# Fitting a nanobody around an arginine on GvpG

At this site on GvpG, a gas vesicle protein from Flavobacterium, an arginine stands out on a helical surface rich in acidic side chains. The nanobody meets it with two loops, one offering a backbone hydrogen bond and the other a proline ring.

Target sequence: MVKTQLQEVFGKLSPYVKNRVMPVIDILLERAEDLDSMNRKDNVDYYEDELESIMKEVRKIKYIEDQWQIMNAKLKNN

Starting nanobody, 122 residues: ELQLVESGGGLVQAGGSLTVSCAASGFIISLTHMGWSRQAPGKERELVAGIDPRGKTSYADTVKGRFTISRDNAKNTLYLQMNSLKPEDTAMYYCARGRLTGSRGNYRILYWGQGTQVTVSG

Folding the sequences together gives this model.
């Protein structure tokens, strides 16, 4: 299920990043739940387009997490 | 918490133009499925325009080519520009946040604003 996979991804975020992006996470989980309940056979093109739109936002969140991890590594070297 | 507030309705002559607005708070409209519905006296509510998170728009046949849905993400505000207005466009216009139903790809409306009245005379 898309929702469960996203929950696993978001569960691995640092607390700092998760707190900052929680409103986005909540919306993406809502949209994922709607995809999981959709009759995919009747909506193949919409399903794939909506999933890609969700994943685009997930990649932005992952980028934020990656930048935060880089910043933390730099602070530890000082 | 969640709030949708429509404004900008009024009286306009047939053939005229009007823009209605919907200020949203409590959620990010650019990440959700949003739309405009209308209800004329004695008629059922009709979905007239929608916009999805990708920015893809849709319109009822009765308004296609005359109405334009848009949003300003910085202001978290949804718009409906109505051109070439006709008396049959007279209705209460509602901003809506929707969720898809899984059975037919239809939207289930989660939240409505209070509406703004548009009256087209002539």

Positions count from 1 along these sequences, not by Kabat or IMGT. The arginine is target Arg31, and its partners are binder Leu31 in CDR1 and binder Pro53 in CDR2, the first two of the nanobody's three binding loops. CDR1 also covers a hydrophobic patch formed by target Val24 and Ile27. From CDR3, Arg97 and Arg99 form salt bridges with the target's acidic cluster of Glu30, Glu33 and Asp34, while binder Leu100 rests on target Tyr46.

All structures here are predictions, and designs are ranked by a computational score, not by experiment. Each edit is made on the best design so far and compared with it.

## P53T in CDR2

Binder Pro53, which packs against target Arg31, was changed to threonine. The variant ranked worse and had no confidently predicted pose. Threonine is close to proline in size, but it brings a hydroxyl group and lacks the ring that restrains the backbone. The ring may matter both as a surface for the arginine to lie against and as a brace for the loop.

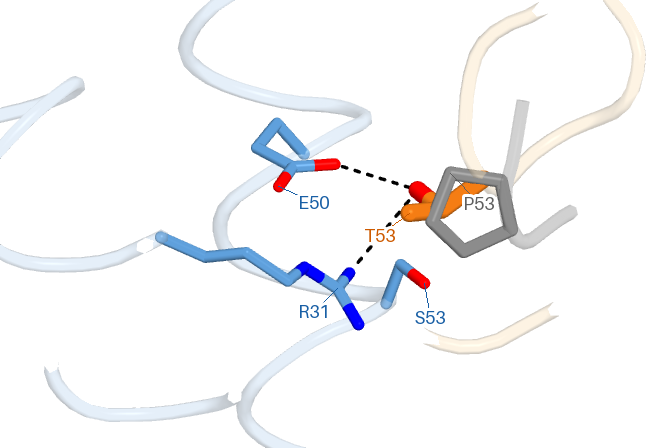
P53T with target Arg31, Glu50 and Ser53; in all close-ups the old side chain is gray, the new one orange and target residues blue. Each close-up shows one of several predicted models, with close polar atoms joined by dashes; the text follows the consensus of the predictions, so the two can differ.

## G102S in CDR3

Serine replaced binder Gly102, whose backbone made a hydrogen bond with the backbone of Asn39 in a target loop. The design ranked about the same, so glycine stayed. Ser102 had no consistent contact with the target. Since the hydrogen bond disappeared at little cost, it was probably contributing little to begin with.

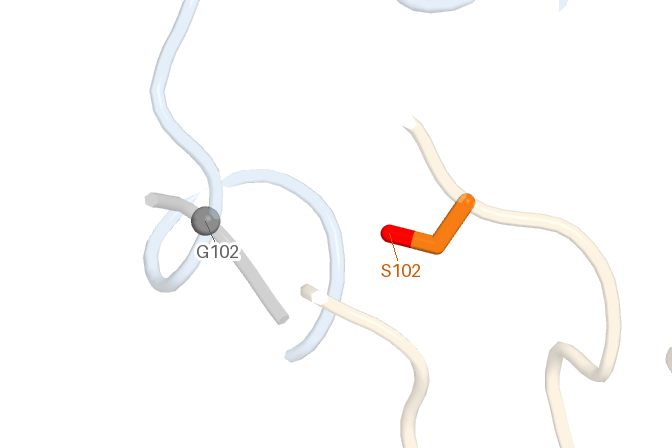
G102S, with the old binder laid onto the new pose and no target residue close enough to draw.

## G102V in CDR3

The same glycine, with its backbone bond to target Asn39, was changed to the branched, hydrophobic valine. Again the ranking was about level, and the starting design was kept. Val102 found no steady partner, but elsewhere binder Arg108 now packed on target Glu33 and binder Leu110 on target Glu30. These contacts may have offset a small loss, though serine held its rank without them.

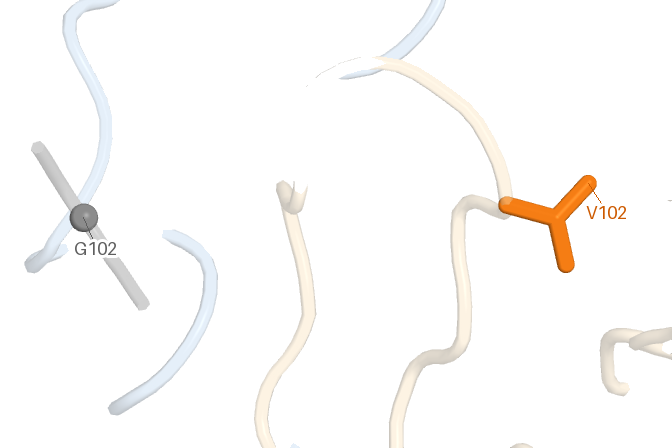
G102V, with the old binder superimposed on the new pose and no target residue within drawing distance.

## R54H in CDR2

Binder Arg54, which packed on target Asp49 and Ser53 and formed a salt bridge with that aspartate, became histidine. The variant ranked better and became the running best. His54 packs on target Asp49 and Glu50 and hydrogen-bonds to Glu50. The rank rose despite the loss of both the salt bridge and a hydrogen bond from binder His33 to target Tyr46. A compact polar ring may fit against these two acids more neatly than a long, flexible arginine, so opposite charge alone is an incomplete guide.

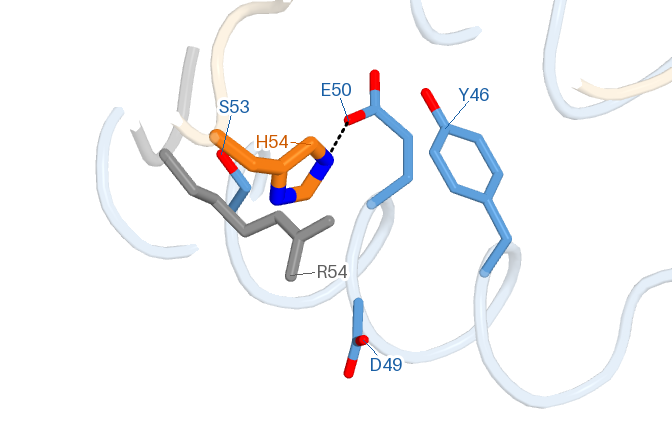
R54H with target Tyr46, Asp49, Glu50 and Ser53.

## R99K in CDR3

Lysine replaced binder Arg99. The arginine had formed salt bridges with target Glu33 and Asp34, packed on Glu30 and Asp34, and donated a hydrogen bond to the backbone of Glu30. The variant ranked far worse, and it could not be placed reliably on the target. Lysine keeps the positive charge, which points to geometry as the likely problem. Arginine ends in a broad, flat guanidinium group that can engage several acceptors at once, an arrangement that lysine's single amino group struggles to copy.

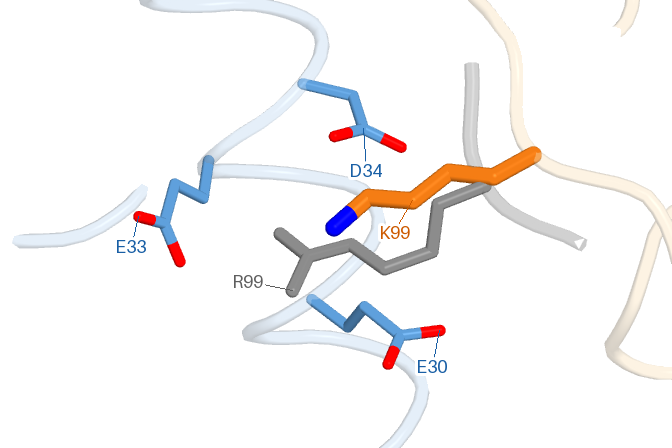
R99K with target Glu30, Glu33 and Asp34.

## P53L in CDR2

Leucine took the place of binder Pro53, the ring lying against target Arg31. This design ranked far worse, with no dependable pose. Leucine is nonpolar, so the polarity of threonine cannot be the whole story at this position. Both substitutions free the backbone from proline's restraint, and leucine adds bulk that may be hard to accommodate.

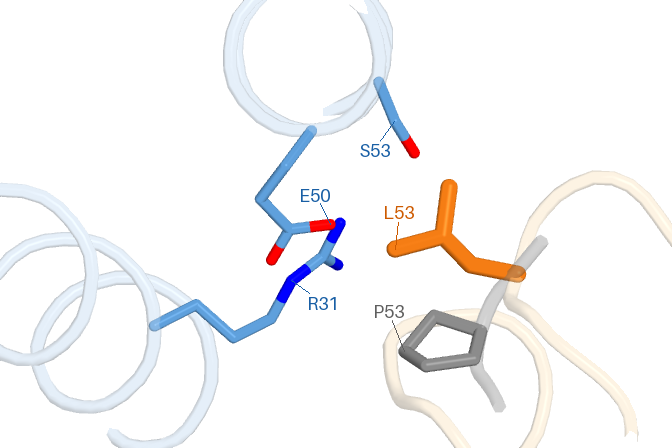
P53L with target Arg31, Glu50 and Ser53.

## L31T in CDR1

Binder Leu31 was changed to threonine. Its side chain had packed on target Val24, Ile27 and Glu57, while its backbone hydrogen-bonded to target Arg31. The result ranked far worse, and the predicted placement became uncertain. Threonine could in principle make the same backbone bond, but it is shorter, more polar and branched closer to the main chain. It probably cannot cover the hydrophobic patch as leucine does, and that packing may help position the backbone too.

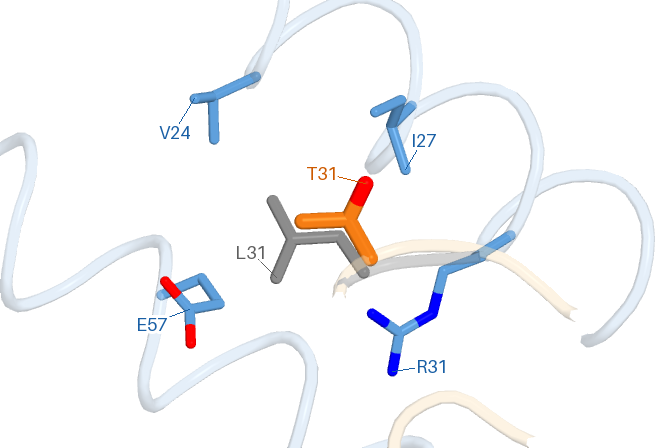
The L31T variant laid onto the earlier design's pose, with target Val24, Ile27, Arg31 and Glu57.

## G102A in CDR3

Alanine replaced binder Gly102, which in the current best only grazed target Met38 and Asn39. The variant ranked worse and gave no confident pose. The contacts do not explain this, and simple crowding is doubtful because the larger serine and valine were tolerated. Those were tested before R54H, however, so the comparisons do not share a background.

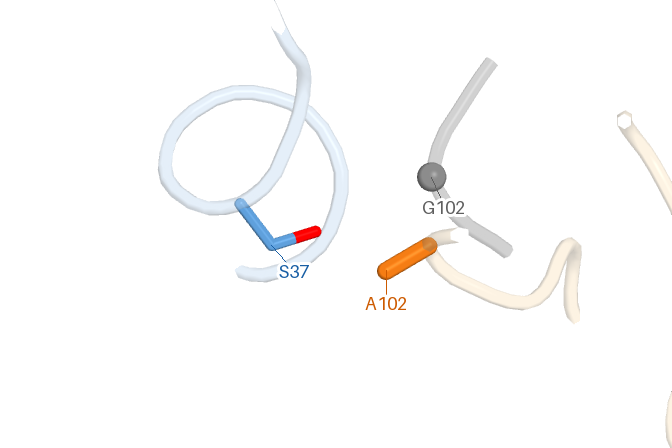
G102A with target Ser37.

## P53W in CDR2

Binder Pro53, still packed on target Arg31, was exchanged for tryptophan. The design ranked far worse, and no trustworthy arrangement of the complex emerged. Tryptophan often stacks well on arginine through a cation–π interaction, but it needs room and the proper orientation to do so. Here the large indole probably has neither, and the loop once more loses its proline.

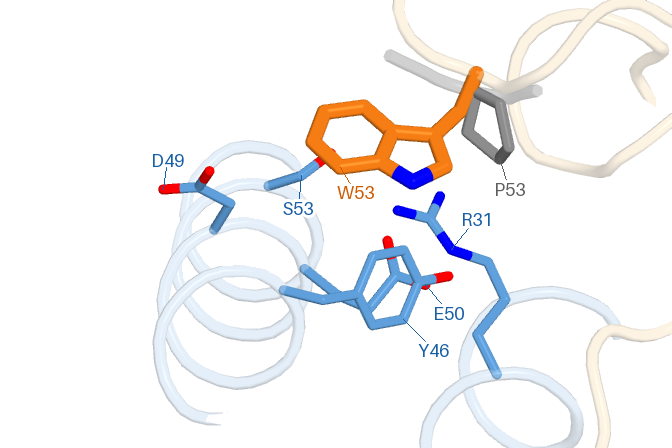
P53W with target Arg31, Tyr46, Asp49, Glu50 and Ser53.

## R104P in CDR3

Proline replaced binder Arg104, which in the running best packed on target Tyr46. The variant ranked better and was carried forward. Pro104 keeps the tyrosine contact and also packs on target Asn43, about one helical turn away. The arginine had made no salt bridge with the target, so its charge was apparently dispensable. Proline rings sit well against aromatic side chains, and this one may also steady CDR3 in a shape that suits the helix.

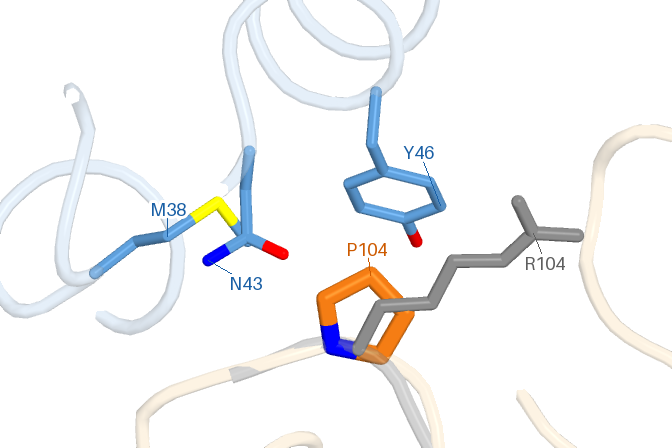
R104P with target Met38, Asn43 and Tyr46.

## R99N in CDR3

Binder Arg99, packed on target Glu30 and Asp34 and paired by charge with Glu33 and Asp34, was changed to asparagine. It ranked far worse, leaving no reliable pose to inspect. Asparagine can donate hydrogen bonds, but it is neutral and much shorter. Taken with the lysine result, this suggests that the acidic cluster calls for arginine's reach, charge and shape together.

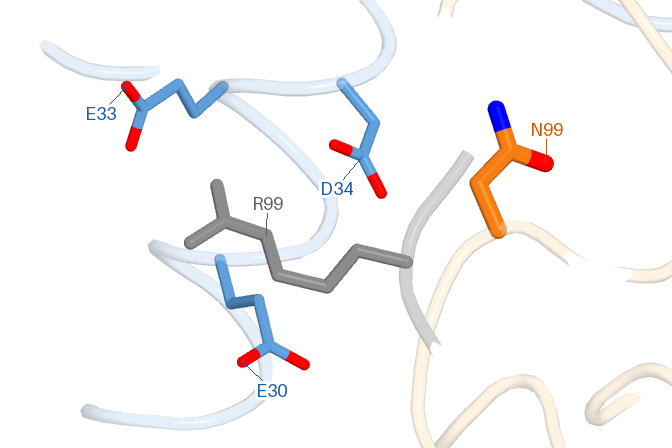
R99N with target Glu30, Glu33 and Asp34.

## H33F in CDR1

Phenylalanine replaced binder His33, which had lost its hydrogen bond to target Tyr46 with R54H and now barely touched that residue. The design ranked better and took the lead. Phe33 makes no steady target contact, and the packing of binder Thr32 on target Ile27 dropped away, so the contacts do not account for the gain. One possibility is that a nonpolar ring sits better among the nanobody's own loops than a histidine without its partner.

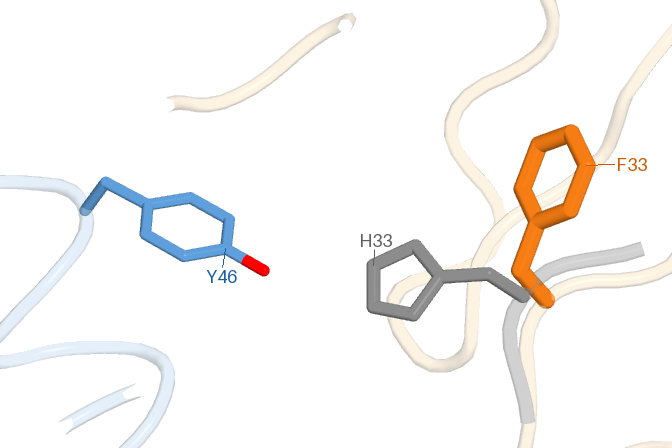
H33F with target Tyr46.

## P104M in CDR3

Binder Pro104, resting on target Asn43 and Tyr46, became methionine. The variant ranked far worse. Met104 had no lasting contact with the target, and new packing between binder Leu100 and target Asp34 evidently did not compensate. Both methionine and arginine are long and flexible, and both ranked below proline here. The position seems to favor a compact, constrained ring more than hydrophobicity as such.

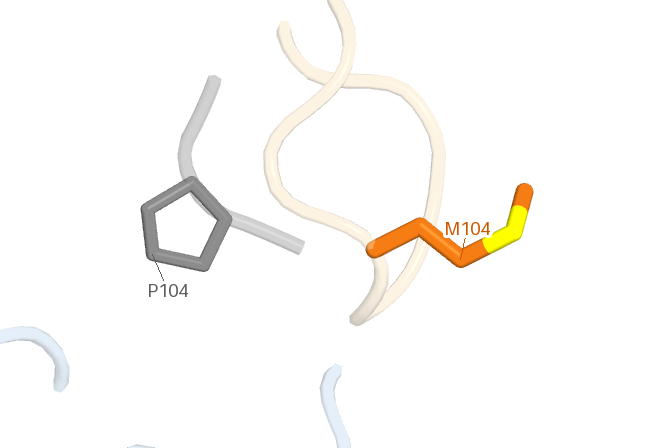
P104M, with the old binder laid onto the new pose and no target residue near enough to show.

## G26M in CDR1

Methionine replaced binder Gly26, which lay at the edge of the interface and just brushed target Pro23. The design ranked better and became the new reference. Met26 touches that proline just as lightly, so the contacts leave the improvement unexplained. Glycine allows an unusually wide range of backbone angles, and replacing it might limit the motion of CDR1. A single substitution cannot show whether methionine itself is important.

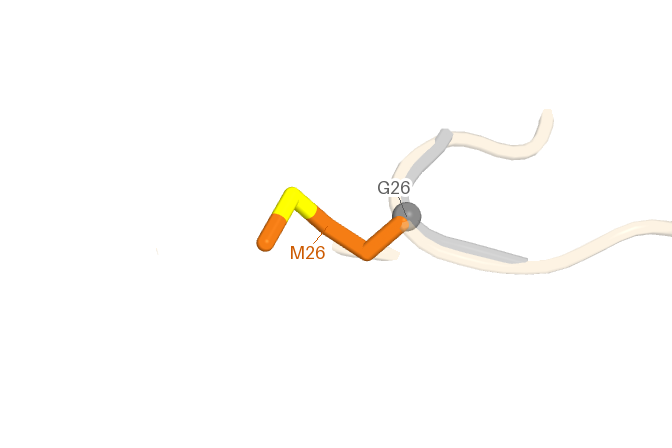
G26M, with no target residue close enough to draw.

## P53D in CDR2

Aspartate was put in place of binder Pro53, the packing partner of target Arg31. The variant ranked far worse and lacked a confident placement. A salt bridge to the arginine might look plausible, but this loop also faces target Asp49 and Glu50, which could repel another acid. The simplest reading of threonine, leucine, tryptophan and aspartate together is that none supplies proline's shape and backbone restraint.

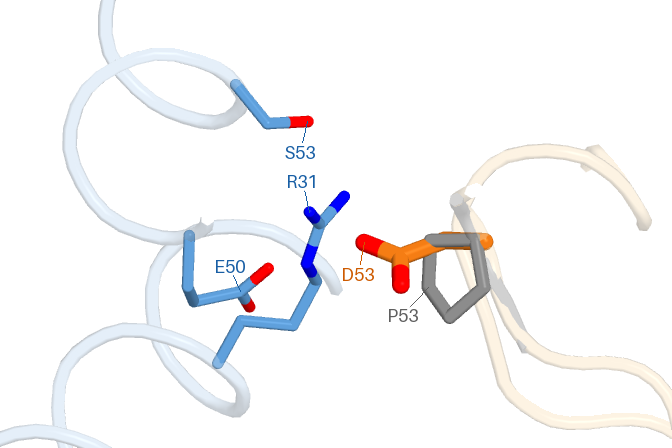
The P53D variant laid onto the earlier design's pose, with target Arg31, Glu50 and Ser53.

## I28P in CDR1

Binder Ile28, in only glancing contact with target Val24 and Ile27, was changed to proline. The variant ranked better. Pro28 packs on target Val24, and there were shifts elsewhere: binder Leu100 gained packing on target Asp34, while binder Leu31 no longer packed on target Ile27. Proline may set a bend in CDR1 that presents its ring to the valine, with the other changes reflecting a slight adjustment of the whole pose.

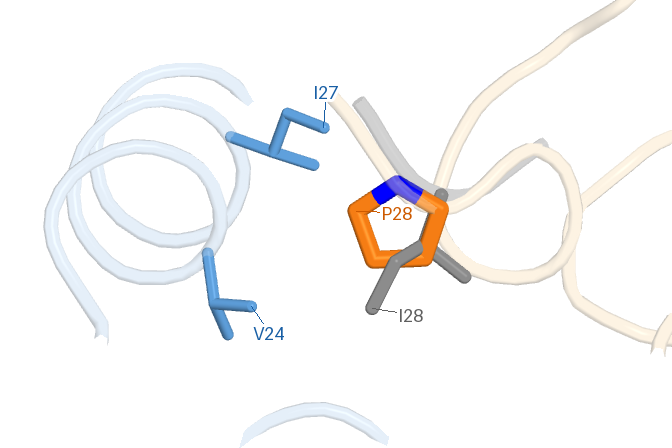
I28P with target Val24 and Ile27.

## G26M, I28P, H33F, R54H and R104P together

The design carrying these five edits is the overall best. It ranked far better than the start, and its interface is predicted with confidence.

Final nanobody: ELQLVESGGGLVQAGGSLTVSCAASMFPISLTFMGWSRQAPGKERELVAGIDPHGKTSYADTVKGRFTISRDNAKNTLYLQMNSLKPEDTAMYYCARGRLTGSPGNYRILYWGQGTQVTVSG

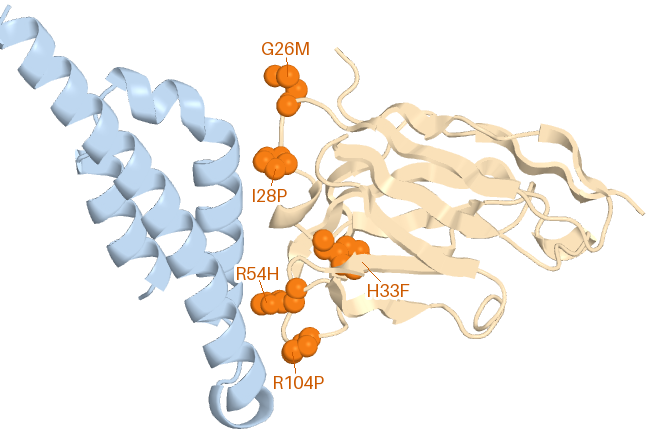
The whole final complex, with the target pale blue, the binder pale orange and the side chains that differ from the start as orange spheres.

## What this target wants from a binder

Around target Arg31, the predictions favor proline at binder position 53 and leucine at 31. The proline packs on the arginine, while the leucine hydrogen-bonds to it through the backbone and reaches target Val24 and Glu57 with its side chain. Binder Pro28 adds cover over target Val24, and in the final model binder Phe27 and Thr32 both lie on target Ile27.

The two acidic regions favor different partners. The cluster of target Glu30, Glu33 and Asp34 is met by arginines, with binder Arg97 bridging to the first and Arg99 to the other two. Against target Asp49 and Glu50, histidine at binder position 54 ranks above arginine. Target Tyr46 takes nonpolar packing from binder Leu100 and Pro104, which also reach target Asp34 and Asn43, respectively. Binder Phe27, Thr32, Arg97 and Leu100 were never varied, so their roles rest on predicted contacts alone.

Binder Met26 and Phe33 are favored despite little or no target contact, and nothing tried at position 102 ranked above glycine. The changes to avoid in the binder are replacing Pro53, putting a long flexible chain at 104, shortening Leu31 to a polar residue such as threonine, and exchanging Arg99, even for a lysine of the same charge.